The surface this antibody Fv covers is mostly loops, with a little helix and strand, and it mixes glycines, exposed hydrophobic side chains and charged groups. It belongs to an EfeO-type cupredoxin-like domain-containing protein from Candidatus Magasanikbacteria.

Target sequence: MPSVSDVFAKAPQTSSTAPKNVLNEQGKQIVTMTAKGFQYTLTSAATIKAGVPTTLIVDDQGIQGCGIFLASRGLIDSFVELKLGKNTIDLGTPKAGTYKITCSMGMVAPVTLHIQ

Starting design: VH: DVQLQESGPSLVKPSQTLSLTCSVTGDSSPYNLWSWIRKFPGNRLEYMGFVYAGSDTYYNPSLKSRISITRDTSKNQYYLDLNSVTTEDTATYYCANERKNYWGQGTLVTVSA VL: DIVLTQSPATLSVTPGNSVSLSCRASQSVLRLLHWYQQKSHESPRLLIKYASRRVSGIPSRFSGSGSGTDFTLSINSVETEDFGMYFCQQGLGKLKTFGGGTKLEIK

Predicted structure:
């Protein structure tokens, strides 16, 4: 127990199964993540469907530094300045590909989305 | 309405530990980051470090061997300890949450024999 | 450490005139540069965040510009209440640093 993973696995990485894709009542694909300190943490599935209207929800729990300005080449034009609490970002209908969500200076480890 | 209040001794002798408390009312969010910042005579500001309400901490490397920032979330209080002080530690000490623009009024601590 | 160099150290101005204060960073801080005013015996007062965004309640005579390494705080038509210290602060990483300050004083 003190060992691992935990038991509790739920988080992001441990042995566990991949998180499920989430669709809202209108059939939009929802990607969720948290932003805290100097980290982004994906809280929904890392693999999502291409060609589906998609919304990114970022819960800013006190992100600092470069991470305040969230960016993703190919998914977001320019950047989004996060506000404390819920941020809703329209990703449109993304094409298949592998995309990273980060900030431009590398101060936040990238979160990777696989869209296929 | 959010208030931050620094408290502690106004005079500390060299080689002792300077200990201050930041008492916060009006915001107990676990996502707050509480910083300690000091202003020296001559108007130079120095960022000392922070603690998240969730216990992650960071210390300015120039102070790392001497500084400790801790918390008691049940009291919503955040503590600064600075060991082995010298007269060069004479300053006004502030607690703050910069992202939310909360600042305490500051407390002057003089280090003198 | 990211060093912020403010100039001039002291700026004497007659009320009604306009001034510009400079802050230069030793490496890019993107737009994560903030301006504070501090009058005697008061806590720092945030004027401008993210290089150019005026904080709610700050008079429009204050404006900020710049990105990367060179930043300017401008005060149009200085008023007597504006005299005091001005500091830039960068918040790119965990270690936040401040400039040495510019003292704005009456000429």

Numbering runs sequentially along each chain, following no antibody convention. All structures and binding outcomes here are computed, and none has been measured.

How would heavy-chain R99K + light-chain G91R change the starting design's interaction with the target?

Prediction: It would weaken it. Heavy-chain R99, in CDR-H3, forms a salt bridge with target D60, hydrogen-bonds to the backbone of target I63 and L82, and lies against target I68 and L84. Lysine keeps only the salt bridge. Light-chain position 91, in CDR-L3, grazes target G65 either way, so losing arginine's branched hydrogen-bonding group is the likelier cause.

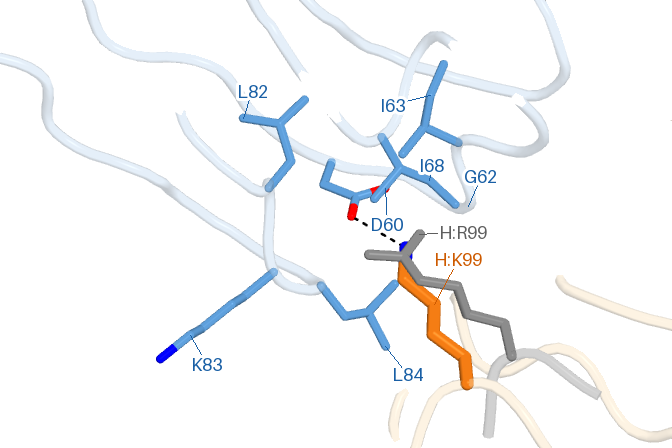
Heavy-chain R99K, old side chain gray and new orange, with target residues including D60, I63 and L82 in blue. These views use one predicted model apiece and draw its polar contacts as dashes; a bond that most other predictions lack is treated as absent in the text.

I need a binder at least as good as the starting design. Does light-chain R53S + K96R clear that bar?

Prediction: Yes, it roughly matches it. Serine in CDR-L2 gives up a salt bridge to target E81, while arginine in CDR-L3 gains a hydrogen bond to target Q64. Heavy-chain Y52 also loses its bond to the backbone of target G62. Gain and losses may offset each other, and the starting design stays.

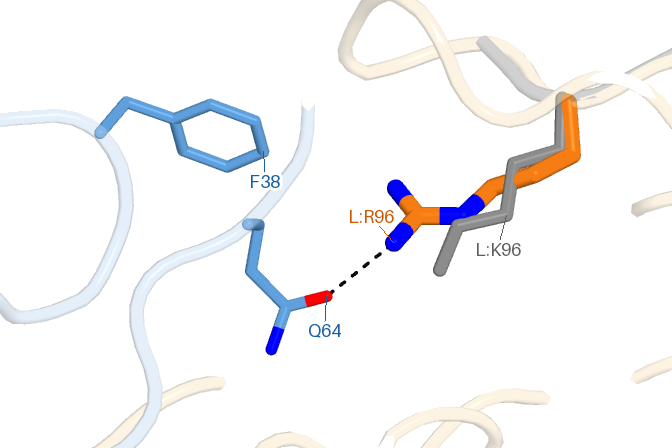
Light-chain K96R with target F38 and Q64.

How does heavy-chain Y52S + light-chain K94W alter the way the binder recognises the target?

Prediction: Recognition worsens. Heavy-chain Y52, in CDR-H2, normally hydrogen-bonds to the backbone of target G37 and G62, and light-chain K94, in CDR-L3, rests on target F38. Serine may be too short to substitute, but the variant cannot be placed reliably enough to tell.

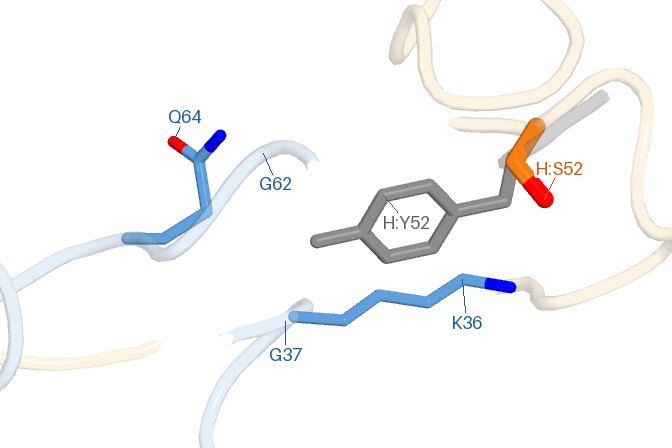
Heavy-chain Y52S laid onto the earlier design's pose, near target G37 and G62.

What would heavy-chain R99E + light-chain K94L do to the interaction?

Prediction: It would weaken it greatly. No trustworthy arrangement emerges. Glutamate would bring a negative charge toward target D60, a plausible source of repulsion, though the leucine near target F38 may also contribute.

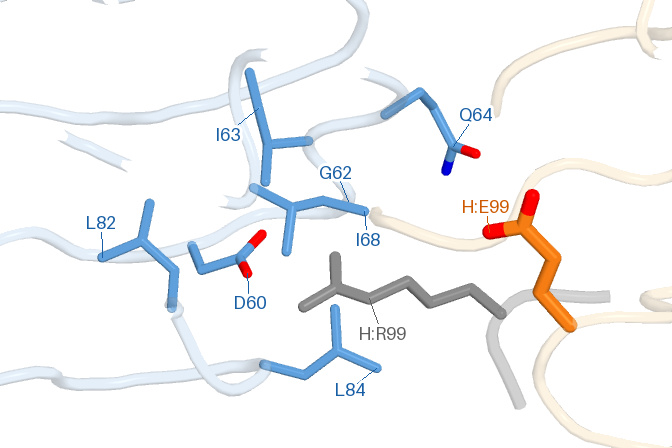
Heavy-chain R99E laid onto the earlier design's pose, near target D60, I63 and L82.

Is light-chain L32F at least as good as the starting design?

Prediction: No, it falls short. This CDR-L1 leucine sits against target G65 and F69. Phenylalanine keeps both and adds target C66, so the contacts do not explain the decline.

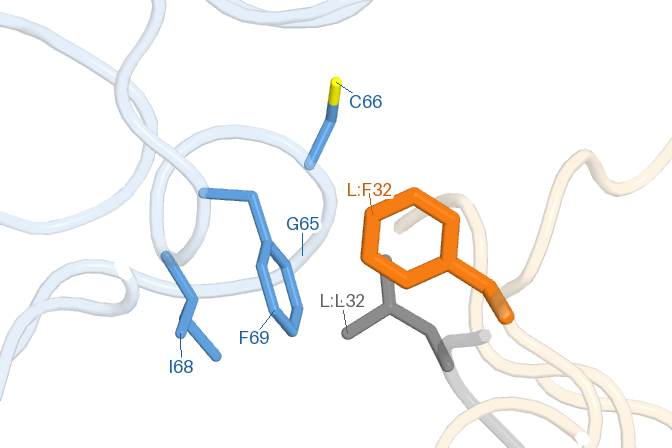
Light-chain L32F with target G65, C66, I68 and F69.

How does heavy-chain Y31P + R99Y + light-chain L92R alter recognition?

Prediction: It worsens sharply. The mutations replace a CDR-H1 tyrosine lying on target Q61, the arginine paired with target D60, and a CDR-L3 leucine against target M105. The new geometry is uncertain and no single cause is isolated, although tyrosine cannot supply that salt bridge.

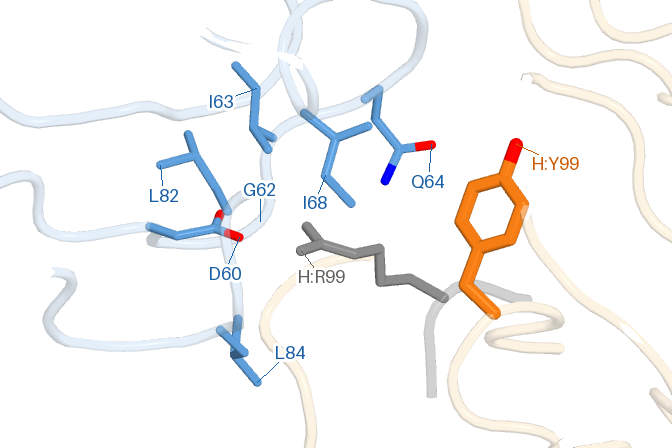
Heavy-chain R99Y amid target D60, I63, I68, L82 and L84.

How would heavy-chain F50Y + light-chain L30N + K94F change the interaction?

Prediction: It would weaken it severely. Beforehand, heavy-chain F50 in CDR-H2 has no persistent contact, light-chain L30 in CDR-L1 meets target M105, and light-chain K94 meets target F38. Polar asparagine may suit methionine poorly, but without a dependable model of the complex this is conjecture.

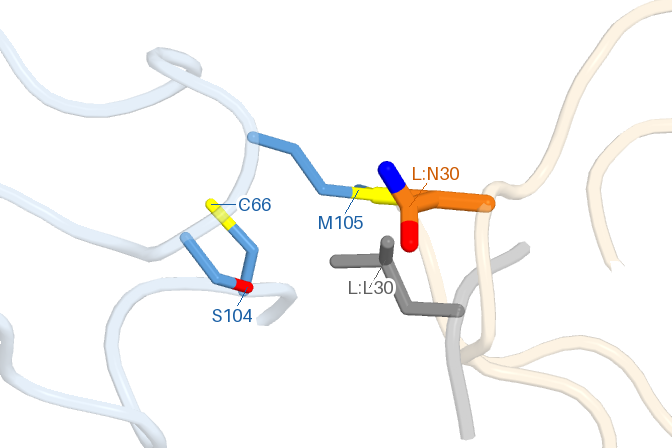
Light-chain L30N with target C66, S104 and M105.

Does light-chain R31F + L92A clear the bar set by the starting design?

Prediction: Yes, and surpasses it. In CDR-L1, an arginine with no lasting partner becomes a phenylalanine against target F69. Alanine trades leucine's packing on target M105 for glancing contact with target G65, C66, M105 and M107. The aromatic pairing plausibly helps, as might the extra room. Both mutations are carried forward.

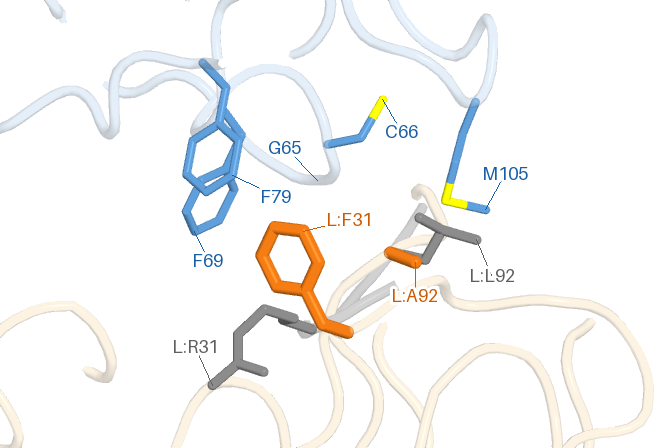
Light-chain R31F + L92A with target G65, C66, F69, F79 and M105.

How does adding light-chain L32H alter recognition?

Prediction: It improves greatly. Histidine retains leucine's contacts with target C66 and F69, reaches target M105 and hydrogen-bonds to target S104. Nearby, light-chain L30 gains target F79 and S104, and light-chain A92 forms a backbone-to-backbone hydrogen bond with target C66. Since phenylalanine fares worse here, albeit with different neighbours, the ring's polarity probably matters. This becomes the best design so far.

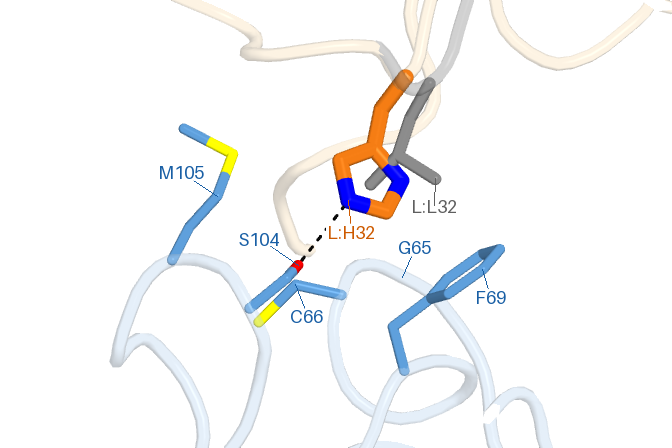
Light-chain L32H with target C66, F69, S104 and M105.

What would light-chain L30A + A92W do to the interaction?

Prediction: It would weaken it greatly. Alanine loses target F79 and S104 and only brushes M105. Tryptophan contacts target C66, M105 and M107, but the backbone hydrogen bond disappears. The heavy chain's contacts shift too: its Y31 leaves target Q61 for L84 and G85, and its L33 and F50 lose target Q64 and F38, respectively. The bulky ring may be displacing the binder.

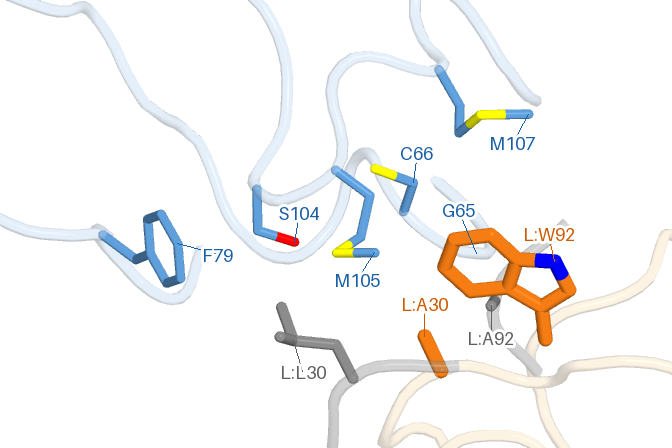
Light-chain L30A + A92W with target C66, F79, S104, M105 and M107.

Does heavy-chain Y58H + light-chain K94E + K96F measure up to the best design so far?

Prediction: Yes, it about matches it. Heavy-chain position 58, in CDR-H2, and light-chain position 94 both stay against target F38. Phenylalanine settles on target Q64 and G65, where lysine hardly reaches Q64. Heavy-chain Y31 gains a hydrogen bond to target D59, while light-chain L30 loses target F79. The variant is not adopted.

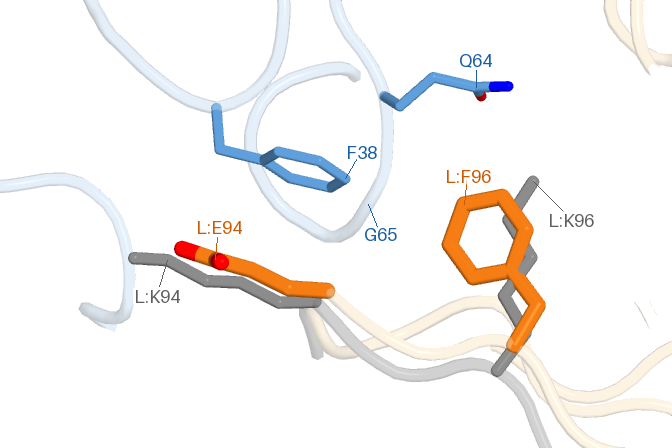
Light-chain K94E + K96F with target F38, Q64 and G65.

How does heavy-chain Y31N + light-chain G91S + A92F alter recognition?

Prediction: It becomes far worse. Asparagine exchanges target Q61 for contact with G85 and a hydrogen bond to D59, and serine merely skims target G65. Phenylalanine meets target M107 but forfeits alanine's packing on M105 and backbone bond to C66. Heavy-chain L33 and F50 again lose contacts, adding to the suspicion that a large ring fits badly at light-chain position 92.

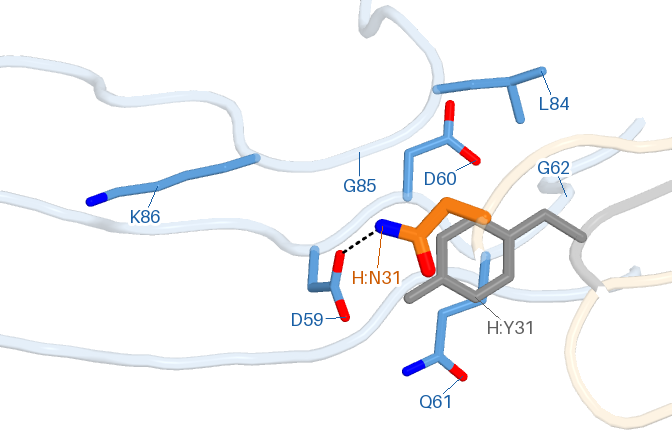
Heavy-chain Y31N with target D59, Q61 and G85.

How would heavy-chain L33V + light-chain G91D + K96F change the interaction?

Prediction: It would strengthen it. Valine in CDR-H1 keeps target Q64 and adds G62. Aspartate lies against target G65, which glycine only grazes, and phenylalanine covers target F38, Q64 and G65. Light-chain K94 gains target M107, although light-chain L30 loses target F79 and light-chain A92 loses its backbone bond. Closer packing over this glycine-rich stretch may explain the gain, but no mutation earns the credit alone. All three are carried forward.

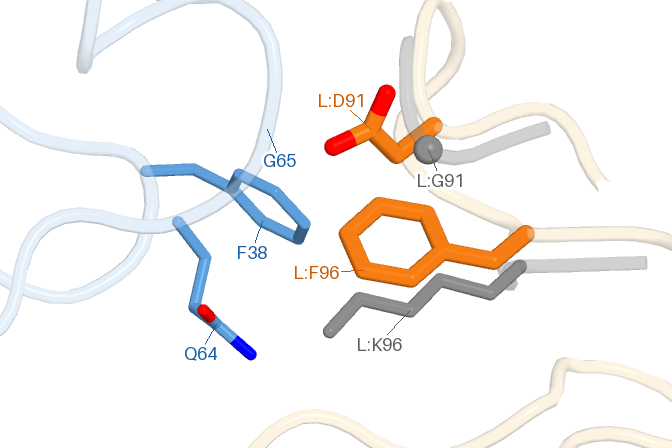
Light-chain G91D + K96F with target F38, Q64 and G65.

Does light-chain K94Y clear this new bar?

Prediction: Yes, it comes out about level. Tyrosine contacts target F38 and M107 as lysine does, and its added hydrogen bond to the backbone of M107 brings no evident advantage. Lysine stays.

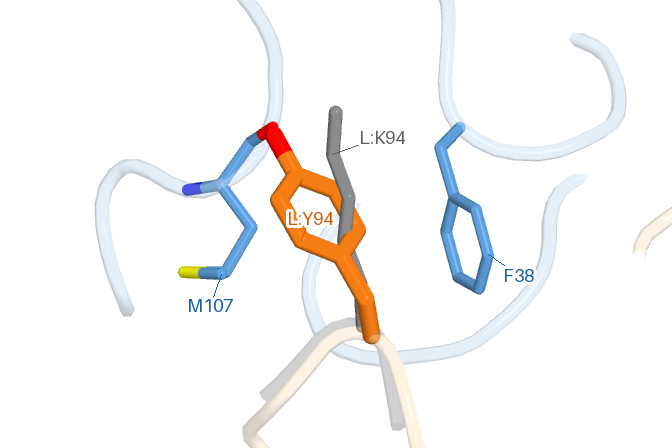
Light-chain K94Y with target F38 and M107.

How does light-chain S28P alter recognition?

Prediction: It is essentially unchanged. Serine and proline alike scarcely reach target M105, which suggests that this CDR-L1 position is peripheral. Serine is retained.

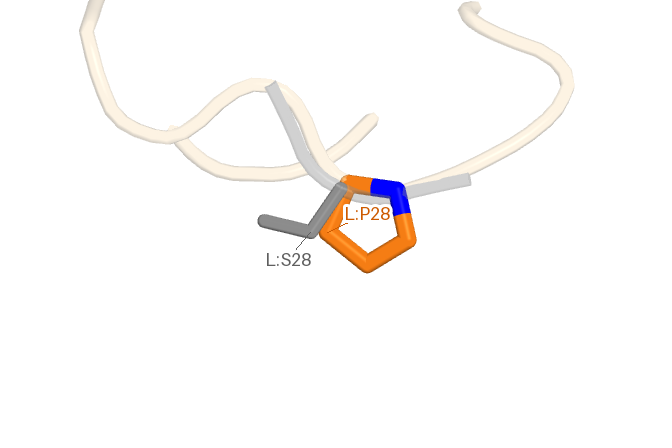
Light-chain S28P, with no target residue close enough to draw.

How would light-chain Y50M + D91Q change the interaction?

Prediction: It would weaken it. Methionine in CDR-L2 still meets target F69, though without tyrosine's ring, and glutamine replaces aspartate's packing on target G65 with faint contact at G65 and C66. Heavy-chain A53 loses its backbone hydrogen bond to target K36, and light-chain K94 loses target M107. Either mutation could be responsible, and neither is kept.

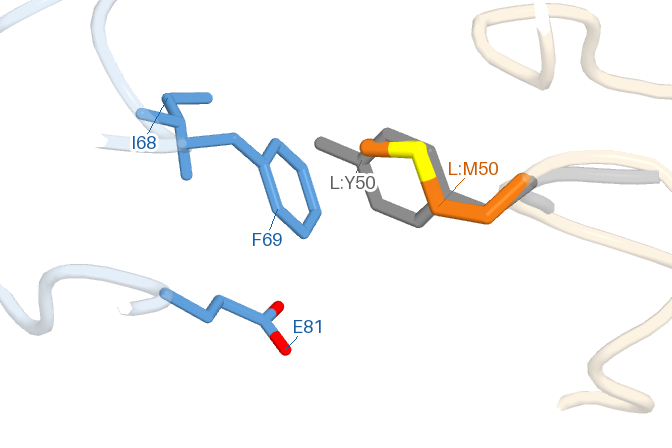
Light-chain Y50M with target I68, F69 and E81.

The best design overall carries heavy-chain L33V + light-chain R31F + L32H + G91D + L92A + K96F. Its interface is modelled with confidence, and it is predicted to bind far better than the start.

Final design: VH: DVQLQESGPSLVKPSQTLSLTCSVTGDSSPYNVWSWIRKFPGNRLEYMGFVYAGSDTYYNPSLKSRISITRDTSKNQYYLDLNSVTTEDTATYYCANERKNYWGQGTLVTVSA VL: DIVLTQSPATLSVTPGNSVSLSCRASQSVLFHLHWYQQKSHESPRLLIKYASRRVSGIPSRFSGSGSGTDFTLSINSVETEDFGMYFCQQDAGKLFTFGGGTKLEIK

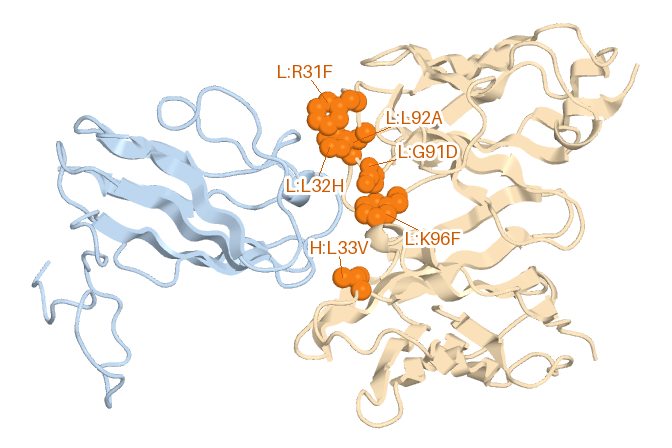
The final complex, target pale blue and binder pale orange, with side chains that differ from the start as orange spheres.

So what does this target want from a binder? The predictions favor arginine at heavy-chain position 99, pairing with target D60 and bonding to nearby backbone. Around target F69, S104 and M105, they favor light-chain H32, a compact ring able to hydrogen-bond and the only gain traced to a single mutation. Hydrophobic light-chain L30, F31 and Y50 and a small A92 accompany it.

Across target F38 and G62 to G65, the favored design packs closely through heavy-chain V33 and light-chain D91 and F96, while heavy-chain F50, Y52 and Y58 lay aromatic rings along target K36 to F38. Light-chain positions 28 and 94 appear to allow some variety.

The predictions argue against phenylalanine at light-chain position 32. Less directly, because the evidence comes from combined mutations, they also discourage replacing heavy-chain R99, giving up heavy-chain Y52 or light-chain L30, and putting a large aromatic at light-chain position 92.